The target is tail assembly chaperone G from a phage of Liquorilactobacillus, and the sequence used may be only one domain of the protein. The site is largely helical, with loops at its edges, and mixes polar and hydrophobic side chains. The binder is a 125-residue nanobody.

Target sequence: MAYEIELDVGGEKKKFVRNEPPMLREMTKALIVQQQQLKMYSKNDGPNEDDFNKNEKNLANFAVSFWKNQFKADQFITGCDKNNMDILNSAIADSLGGGNEDSPKKSQPKTSTKQ

Starting nanobody: EVQLQASGGGFVQPGGSLRLSCAASGYDISRGLVGWFRQAPGKEREFVSAIGGGRSGPTYYADSVKGRFTISRDNSKNTVYLQMNSLRAEDTATYYCAPILFFYFSPDFDALDYWGQGTQVTVSS

Backbone model:
Amino acid sequence: MAYEIELDVGGEKKKFVRNEPPMLREMTKALIVQQQQLKMYSKNDGPNEDDFNKNEKNLANFAVSFWKNQFKADQFITGCDKNNMDILNSAIADSLGGGNEDSPKKSQPKTSTKQ
Amino acid sequence: EVQLQASGGGFVQPGGSLRLSCAASGYDISRGLVGWFRQAPGKEREFVSAIGGGRSGPTYYADSVKGRFTISRDNSKNTVYLQMNSLRAEDTATYYCAPILFFYFSPDFDALDYWGQGTQVTVSS
């Protein structure tokens, strides 16, 4: 699956492409995004400003790695808009192993904090 | 259009069990986070449990439900479940399920259109 992201860089829209499947580095960074989001939403008072700043940093670190350093974190933060929502969610989901979920799977996570 | 529909609520005595379902359309529950939240009258919505995206799909629980509730999913039905055992009066609430989108977080989280209809759980004798 080709992953295309479009960023506004200096007033010009630029496309960046990843053609390979995610690797361990991308999986690790996707897990960090997922873990922080679960933590911030589990708060009784909801996410605070620091939580949103951490989420932004984690998303930028993931995207820079996933698109193989074709852009820097600041370029992602300043140039990424809502039109990239689907591709970013897909990139993270595929990095977590969702890309091979087109058939029924019986496996359950065995290493998580199951009760 | 993304829609997550919670169902399976009801009346139950303390110590009883219920299984809630969250059927999704327009959203692939195997690829993203899905969370269960609940809200009692006069209280703020609170986190109950979540299941992570991807094949490994880690599970998370609020301390108040850990050991009593189990979240799971059936990818073939695009449905997330919450098995609630050893129910207590304090579990009485409207239960909601919602996607947690990795990219789109903003200060206006409560304005997101993903909260579908809730299902009422009432625990009393």

Residues are numbered sequentially along each chain, not by an antibody scheme. At the start, the nanobody's CDR1 and CDR2 meet the target around Gln34 and Leu38, with CDR1 also reaching Asp94, while CDR3 extends from the target's Tyr41 to its Met85 and Leu96. Every structure here is a computer model, and every effect on binding is predicted from such models rather than measured. Each mutant is compared with the template, the best design up to that point.

## Leu101→Gln

Leu101, in the nanobody's CDR3, rests against the target's Met85. Replacing it with glutamine is predicted to leave the stability of the complex about the same. The binder shifts, and Gln101 hydrogen-bonds to the target's Asn89. A polar contact seems to offset the lost hydrophobic one, and the template stays as it is.

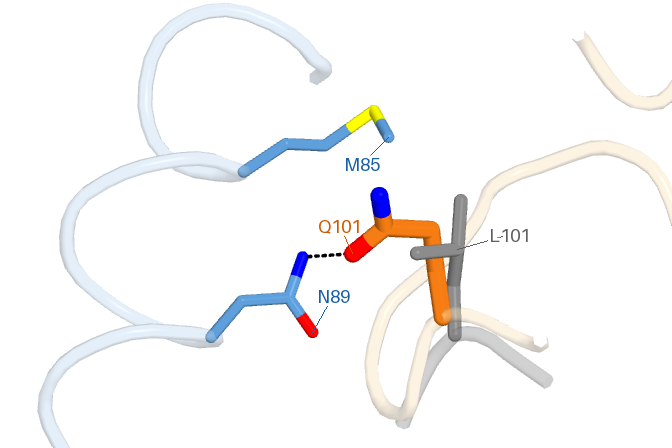
Leu101→Gln beside the target's Met85 and Asn89, with the old side chain gray, the new one orange and target residues blue. These views use one predicted model apiece and draw its polar contacts as dashes; some don't hold up in repeat predictions, and the text doesn't count them.

## Gly52→Tyr

Gly52 of CDR2 only grazes the target's Gln34. Tyrosine here is predicted to destabilize the complex, and the mutation is dropped. The mutant cannot be placed reliably on the target, so its contacts are unknown, but there may be too little room for a large side chain.

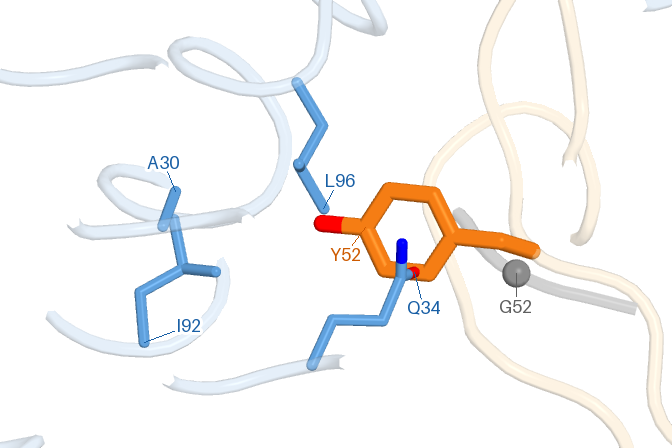
Gly52→Tyr laid onto the template's pose, with the target's Ala30, Gln34, Ile92 and Leu96.

## Tyr104→Asp

Tyr104 in CDR3 makes marginal contact with the target's Met85. The aspartate mutant is predicted to stabilize the complex and becomes the template. Asp104 is just as peripheral, but the binder resettles. Its Phe105 takes over the target's Met85 from Phe103, which leaves Cys80 and reaches Leu59 and Ile92 on the target. The benefit may come from this repacking, since the aspartate's own contacts do not explain it.

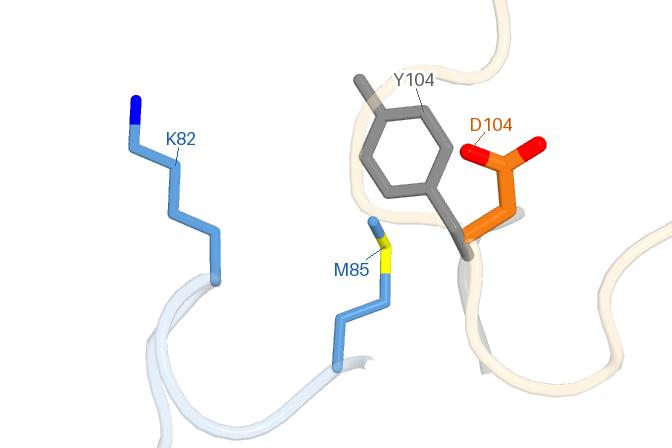
Tyr104→Asp with the target's Lys82 and Met85.

## Ala50→Met

Ala50 of CDR2 just reaches the target's Leu38. With methionine in its place, the prediction is a more stable complex, and the mutation is carried forward. Met50 lies against both Leu38 and Tyr41 of the target. Its long, flexible, nonpolar side chain probably fills space that alanine leaves empty.

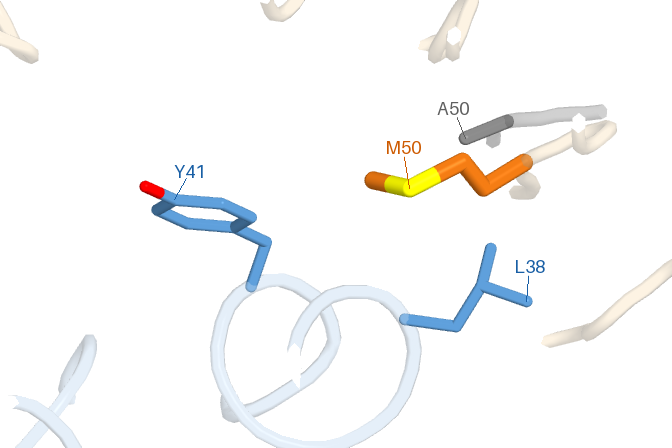
Ala50→Met with the target's Leu38 and Tyr41.

## Ile100→Tyr

Ile100 in CDR3 leans on the target's Tyr41. Tyrosine is predicted to stabilize the complex, so it joins Met50 and Asp104 in the template. Tyr100 keeps the same partner, while the binder's Leu33 gains the target's Gln37 and Tyr41, and framework Phe47 forms a backbone hydrogen bond with the target's Asn44. A salt bridge from the binder's Arg55 to the target's Glu101 is lost. The broad ring likely suits its aromatic partner and helps seat neighboring residues.

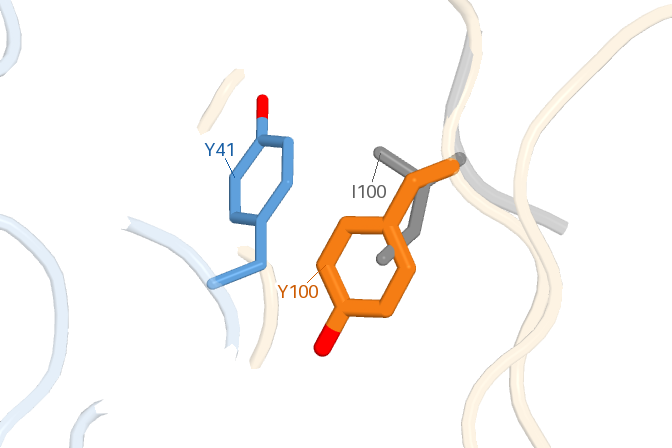
Ile100→Tyr with the target's Tyr41.

## Phe105→Arg

In the template, CDR3's Phe105 lies across the target's Asp81, Lys82 and Met85. Arginine is predicted to destabilize the complex severely and is not kept. Arg105 finds no lasting partner, and the binder's Phe103 loses the target's Leu59. Despite the nearby acid, this patch seems to favor a ring that covers methionine and the nonpolar parts of charged residues.

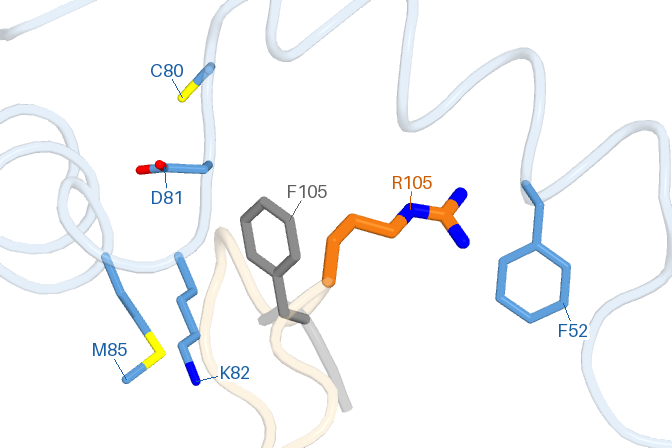
Phe105→Arg with the target's Phe52, Cys80, Asp81, Lys82 and Met85.

## Ser56→Leu

Ser56 of CDR2 has no persistent contact with the target. Leucine makes no appreciable difference to predicted stability, and the template keeps serine. Leu56 also stays clear of the target, so its hydrophobic surface presumably has nothing to bury against. Elsewhere, the binder's Phe109 loses the target's Pro47 at no evident cost.

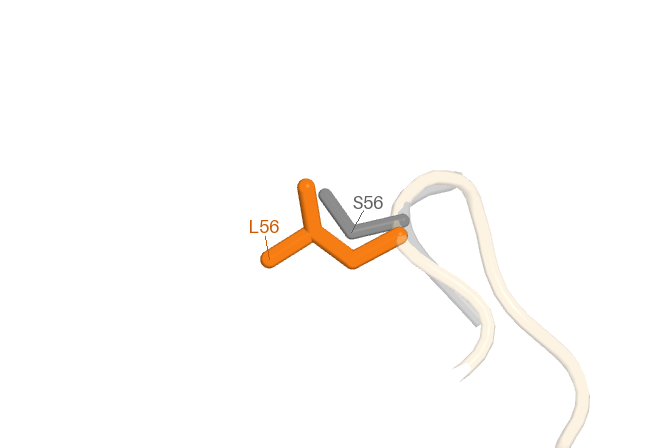
Ser56→Leu, with no target residue close enough to be drawn.

## Phe105→Asp

This mutation puts an acid in place of the CDR3 ring that covers the target's Asp81, Lys82 and Met85. A large destabilization is predicted, and Phe105 stays. Asp105 touches only Lys82, and as the binder moves, its Leu33 loses the target's Gln34 and its Phe103 loses the target's Cys80. Since both charges fare badly, the likely cause is the missing hydrophobic ring.

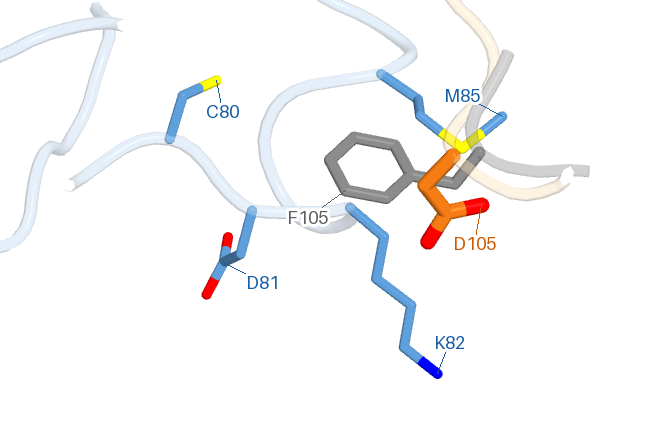
Phe105→Asp with the target's Cys80, Asp81, Lys82 and Met85.

## Leu101→Ile

In the current template, the binder's Leu101 only brushes the target's Gln37, Tyr41, Met85 and Asn89. Its isomer isoleucine is predicted to destabilize the complex and is set aside. Ile101 still skims Gln37 and Asn89, but the binder's Phe103 trades the target's Cys80 and Met85 for Phe62, Phe76 and Asn89. Because glutamine was tolerated in the starting design, shape may matter more than polarity, with branching next to the backbone disturbing the loop.

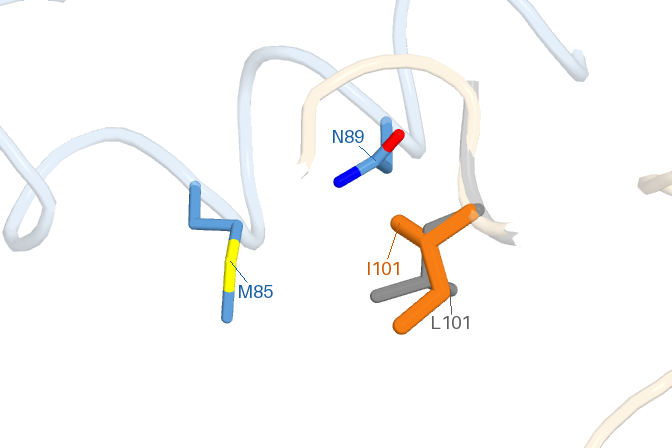
Leu101→Ile with the target's Met85 and Asn89.

## Pro58→Trp

Pro58 of CDR2 sits against the target's Gln34 and Leu38. Tryptophan is predicted to make the complex much less stable, and proline is retained. No dependable binding geometry emerges for the mutant. Proline is compact and restrains the backbone, so the mutation may both crowd the target's helix and loosen CDR2.

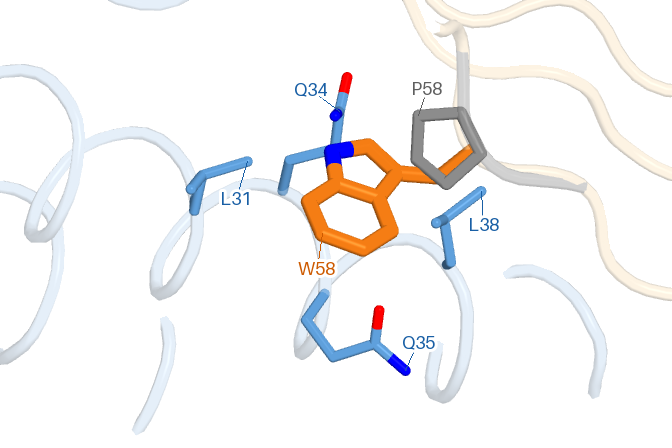
Pro58→Trp laid onto the template's pose, with the target's Leu31, Gln34, Gln35 and Leu38.

## Phe103→Leu

Phe103 in CDR3 nestles among the target's Leu59, Cys80, Met85 and Leu88 and makes a backbone hydrogen bond with Asn89. For the leucine mutant, the prediction is strong destabilization, so the template is unchanged. Leu103 preserves all of these except Cys80, while the binder's Arg31 exchanges its salt bridge to the target's Asp94 for a hydrogen bond to Ser90. Hydrophobicity alone appears insufficient, and the pocket probably needs the volume of the ring.

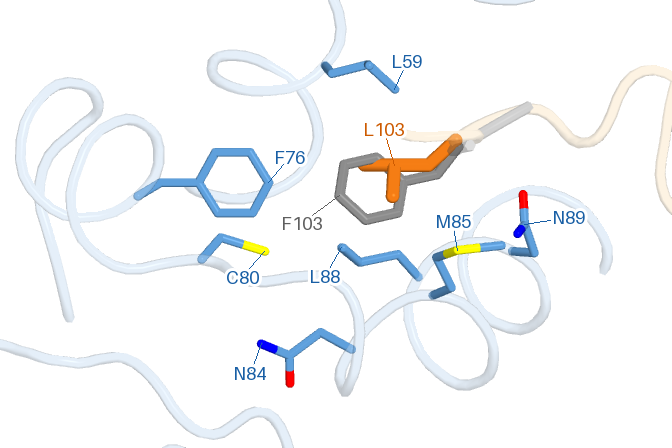
Phe103→Leu with the target's Leu59, Phe76, Cys80, Asn84, Met85, Leu88 and Asn89.

## Leu33→Phe

Leu33 of CDR1 fits against the target's Gln34, Gln37, Leu38 and Tyr41. Phenylalanine is predicted to destabilize the complex greatly and is discarded. The model cannot settle on a placement for this mutant. Leucine is already closely surrounded, and a larger, rigid ring may hold the surfaces apart.

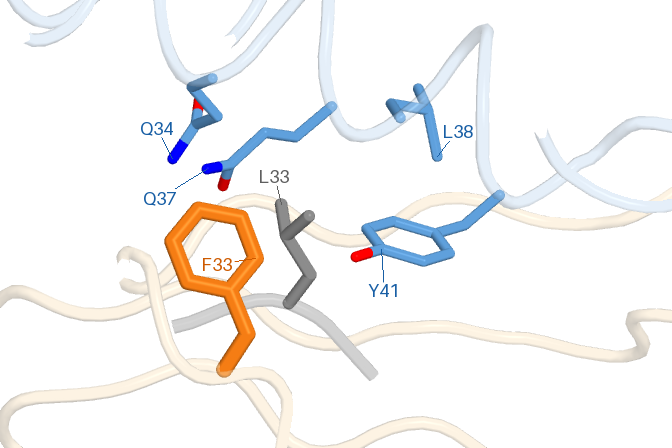
Leu33→Phe with the target's Gln34, Gln37, Leu38 and Tyr41.

## Ile51→Trp

Ile51 in CDR2 has only glancing contact with the target's Leu38. Tryptophan brings a large predicted loss of stability and is not adopted. Trp51 does not engage the target, yet the binder moves, its Arg31 leaving the target's Ala93 and its Leu33 leaving Gln34 and Gln37. This position usually points into a nanobody's core, so the extra bulk may distort the support for the loops.

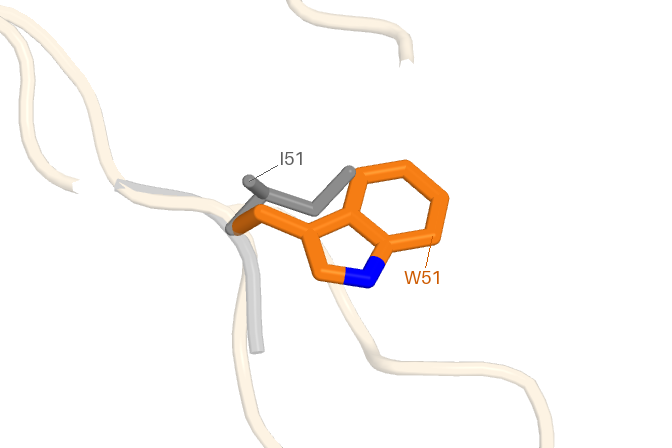
Ile51→Trp with the old binder laid onto the new pose and no target residue close enough to be drawn.

## Gly52→Arg

The binder's Gly52 now lies at the fringe of the target's Gln34 and Leu38. Arginine is predicted to destabilize the complex sharply, and glycine remains. As with tyrosine, how the mutant would sit is uncertain. That two such different large residues both do poorly suggests a lack of space, or a backbone shape that needs glycine.

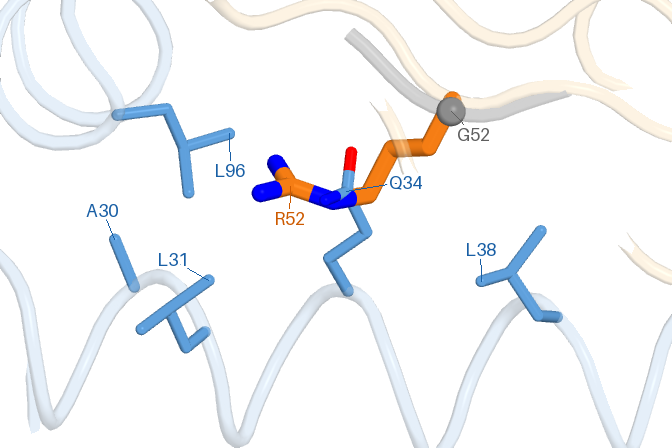
Gly52→Arg laid onto the template's pose, with the target's Ala30, Leu31, Gln34, Leu38 and Leu96.

## Tyr100→Gly

This mutation removes the CDR3 side chain that rests on the target's Tyr41. The complex is predicted to be far less stable, so Tyr100 is kept. Gly100 holds no contact, and the binder shifts: its Leu33 loses the target's Tyr41, and its Phe47 meets that ring but gives up the hydrogen bond to the target's Asn44. The order of tyrosine, then isoleucine, then glycine suggests that covering Tyr41 matters, though glycine may also slacken the loop.

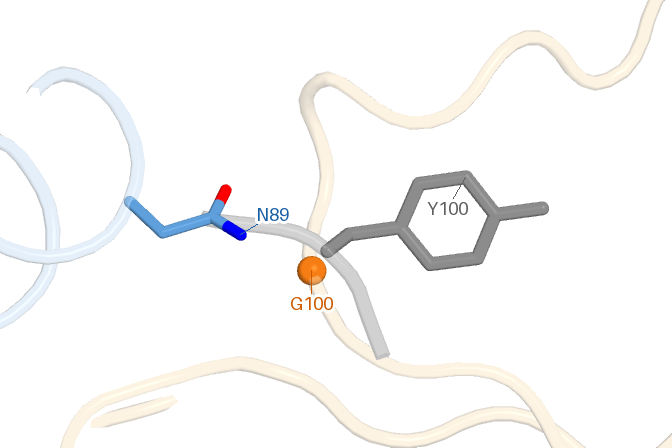
Tyr100→Gly with the old binder laid onto the new pose, showing the target's Asn89.

## Arg31→Lys

Arg31 of CDR1 touches the target's Ala93 and forms a salt bridge with Asp94. Lysine is predicted to be essentially neutral for the complex, and the template keeps arginine. Lys31 instead lies against the target's Asn89 and Ser90, hydrogen-bonding to the serine, while the binder's Leu33 loses the target's Gln34 and Tyr41. The salt bridge thus appears replaceable by another polar contact.

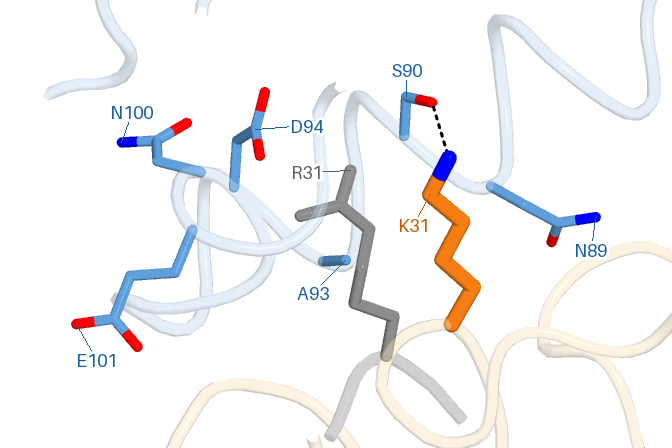
Arg31→Lys with the target's Asn89, Ser90, Ala93, Asp94, Asn100 and Glu101.

## Pro58→Arg

Here arginine replaces the CDR2 proline that abuts the target's Gln34 and Leu38. The mutation is predicted to destabilize the complex heavily and is not carried forward. Its binding geometry is unresolved, as it was with tryptophan. A flexible, charged residue does as poorly as an aromatic one, which points to proline's small size or backbone restraint as the useful feature.

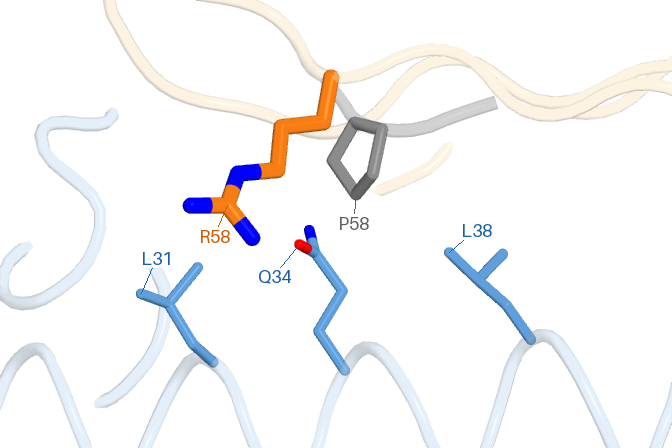
Pro58→Arg with the target's Leu31, Gln34 and Leu38.

## What the target asks of a binder

The best design carries Ala50→Met, Ile100→Tyr and Tyr104→Asp. Together they are predicted to stabilize the complex greatly relative to the start, and its interface is modelled with confidence.

Final nanobody: EVQLQASGGGFVQPGGSLRLSCAASGYDISRGLVGWFRQAPGKEREFVSMIGGGRSGPTYYADSVKGRFTISRDNSKNTVYLQMNSLRAEDTATYYCAPYLFFDFSPDFDALDYWGQGTQVTVSS

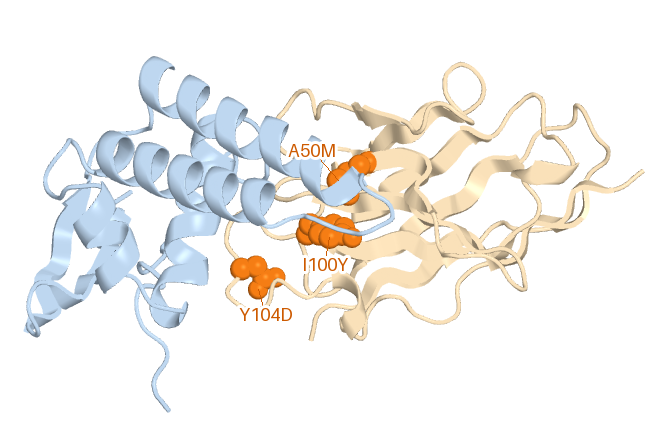
The final complex, with the target pale blue, the binder pale orange and the side chains that differ from the start as orange spheres.

The predictions favor close, largely hydrophobic coverage of two regions. Along the target's helix from Gln34 to Tyr41, the binder does best with leucine at 33, a long nonpolar methionine at 50, an aromatic ring at 100 and compact Gly52 and Pro58. In the second region, they favor the binder's Phe103 in the pocket formed by the target's Leu59, Cys80, Met85 and Leu88, and its Phe105 over the target's Asp81, Lys82 and Met85. The binder's Phe102 links the regions, touching the target's Gln34, Ile92, Ala93 and Leu96 and making backbone hydrogen bonds with Gln37 and Asn89, although no mutant tests it.

The edges are more permissive. The binder's position 31 accepts arginine or lysine, 56 accepts serine or leucine, and 104 does better as aspartate than as tyrosine. The predictions argue against added bulk at binder positions 33, 51, 52 and 58, smaller side chains at 100 and 103, isoleucine at 101 and either charge at 105.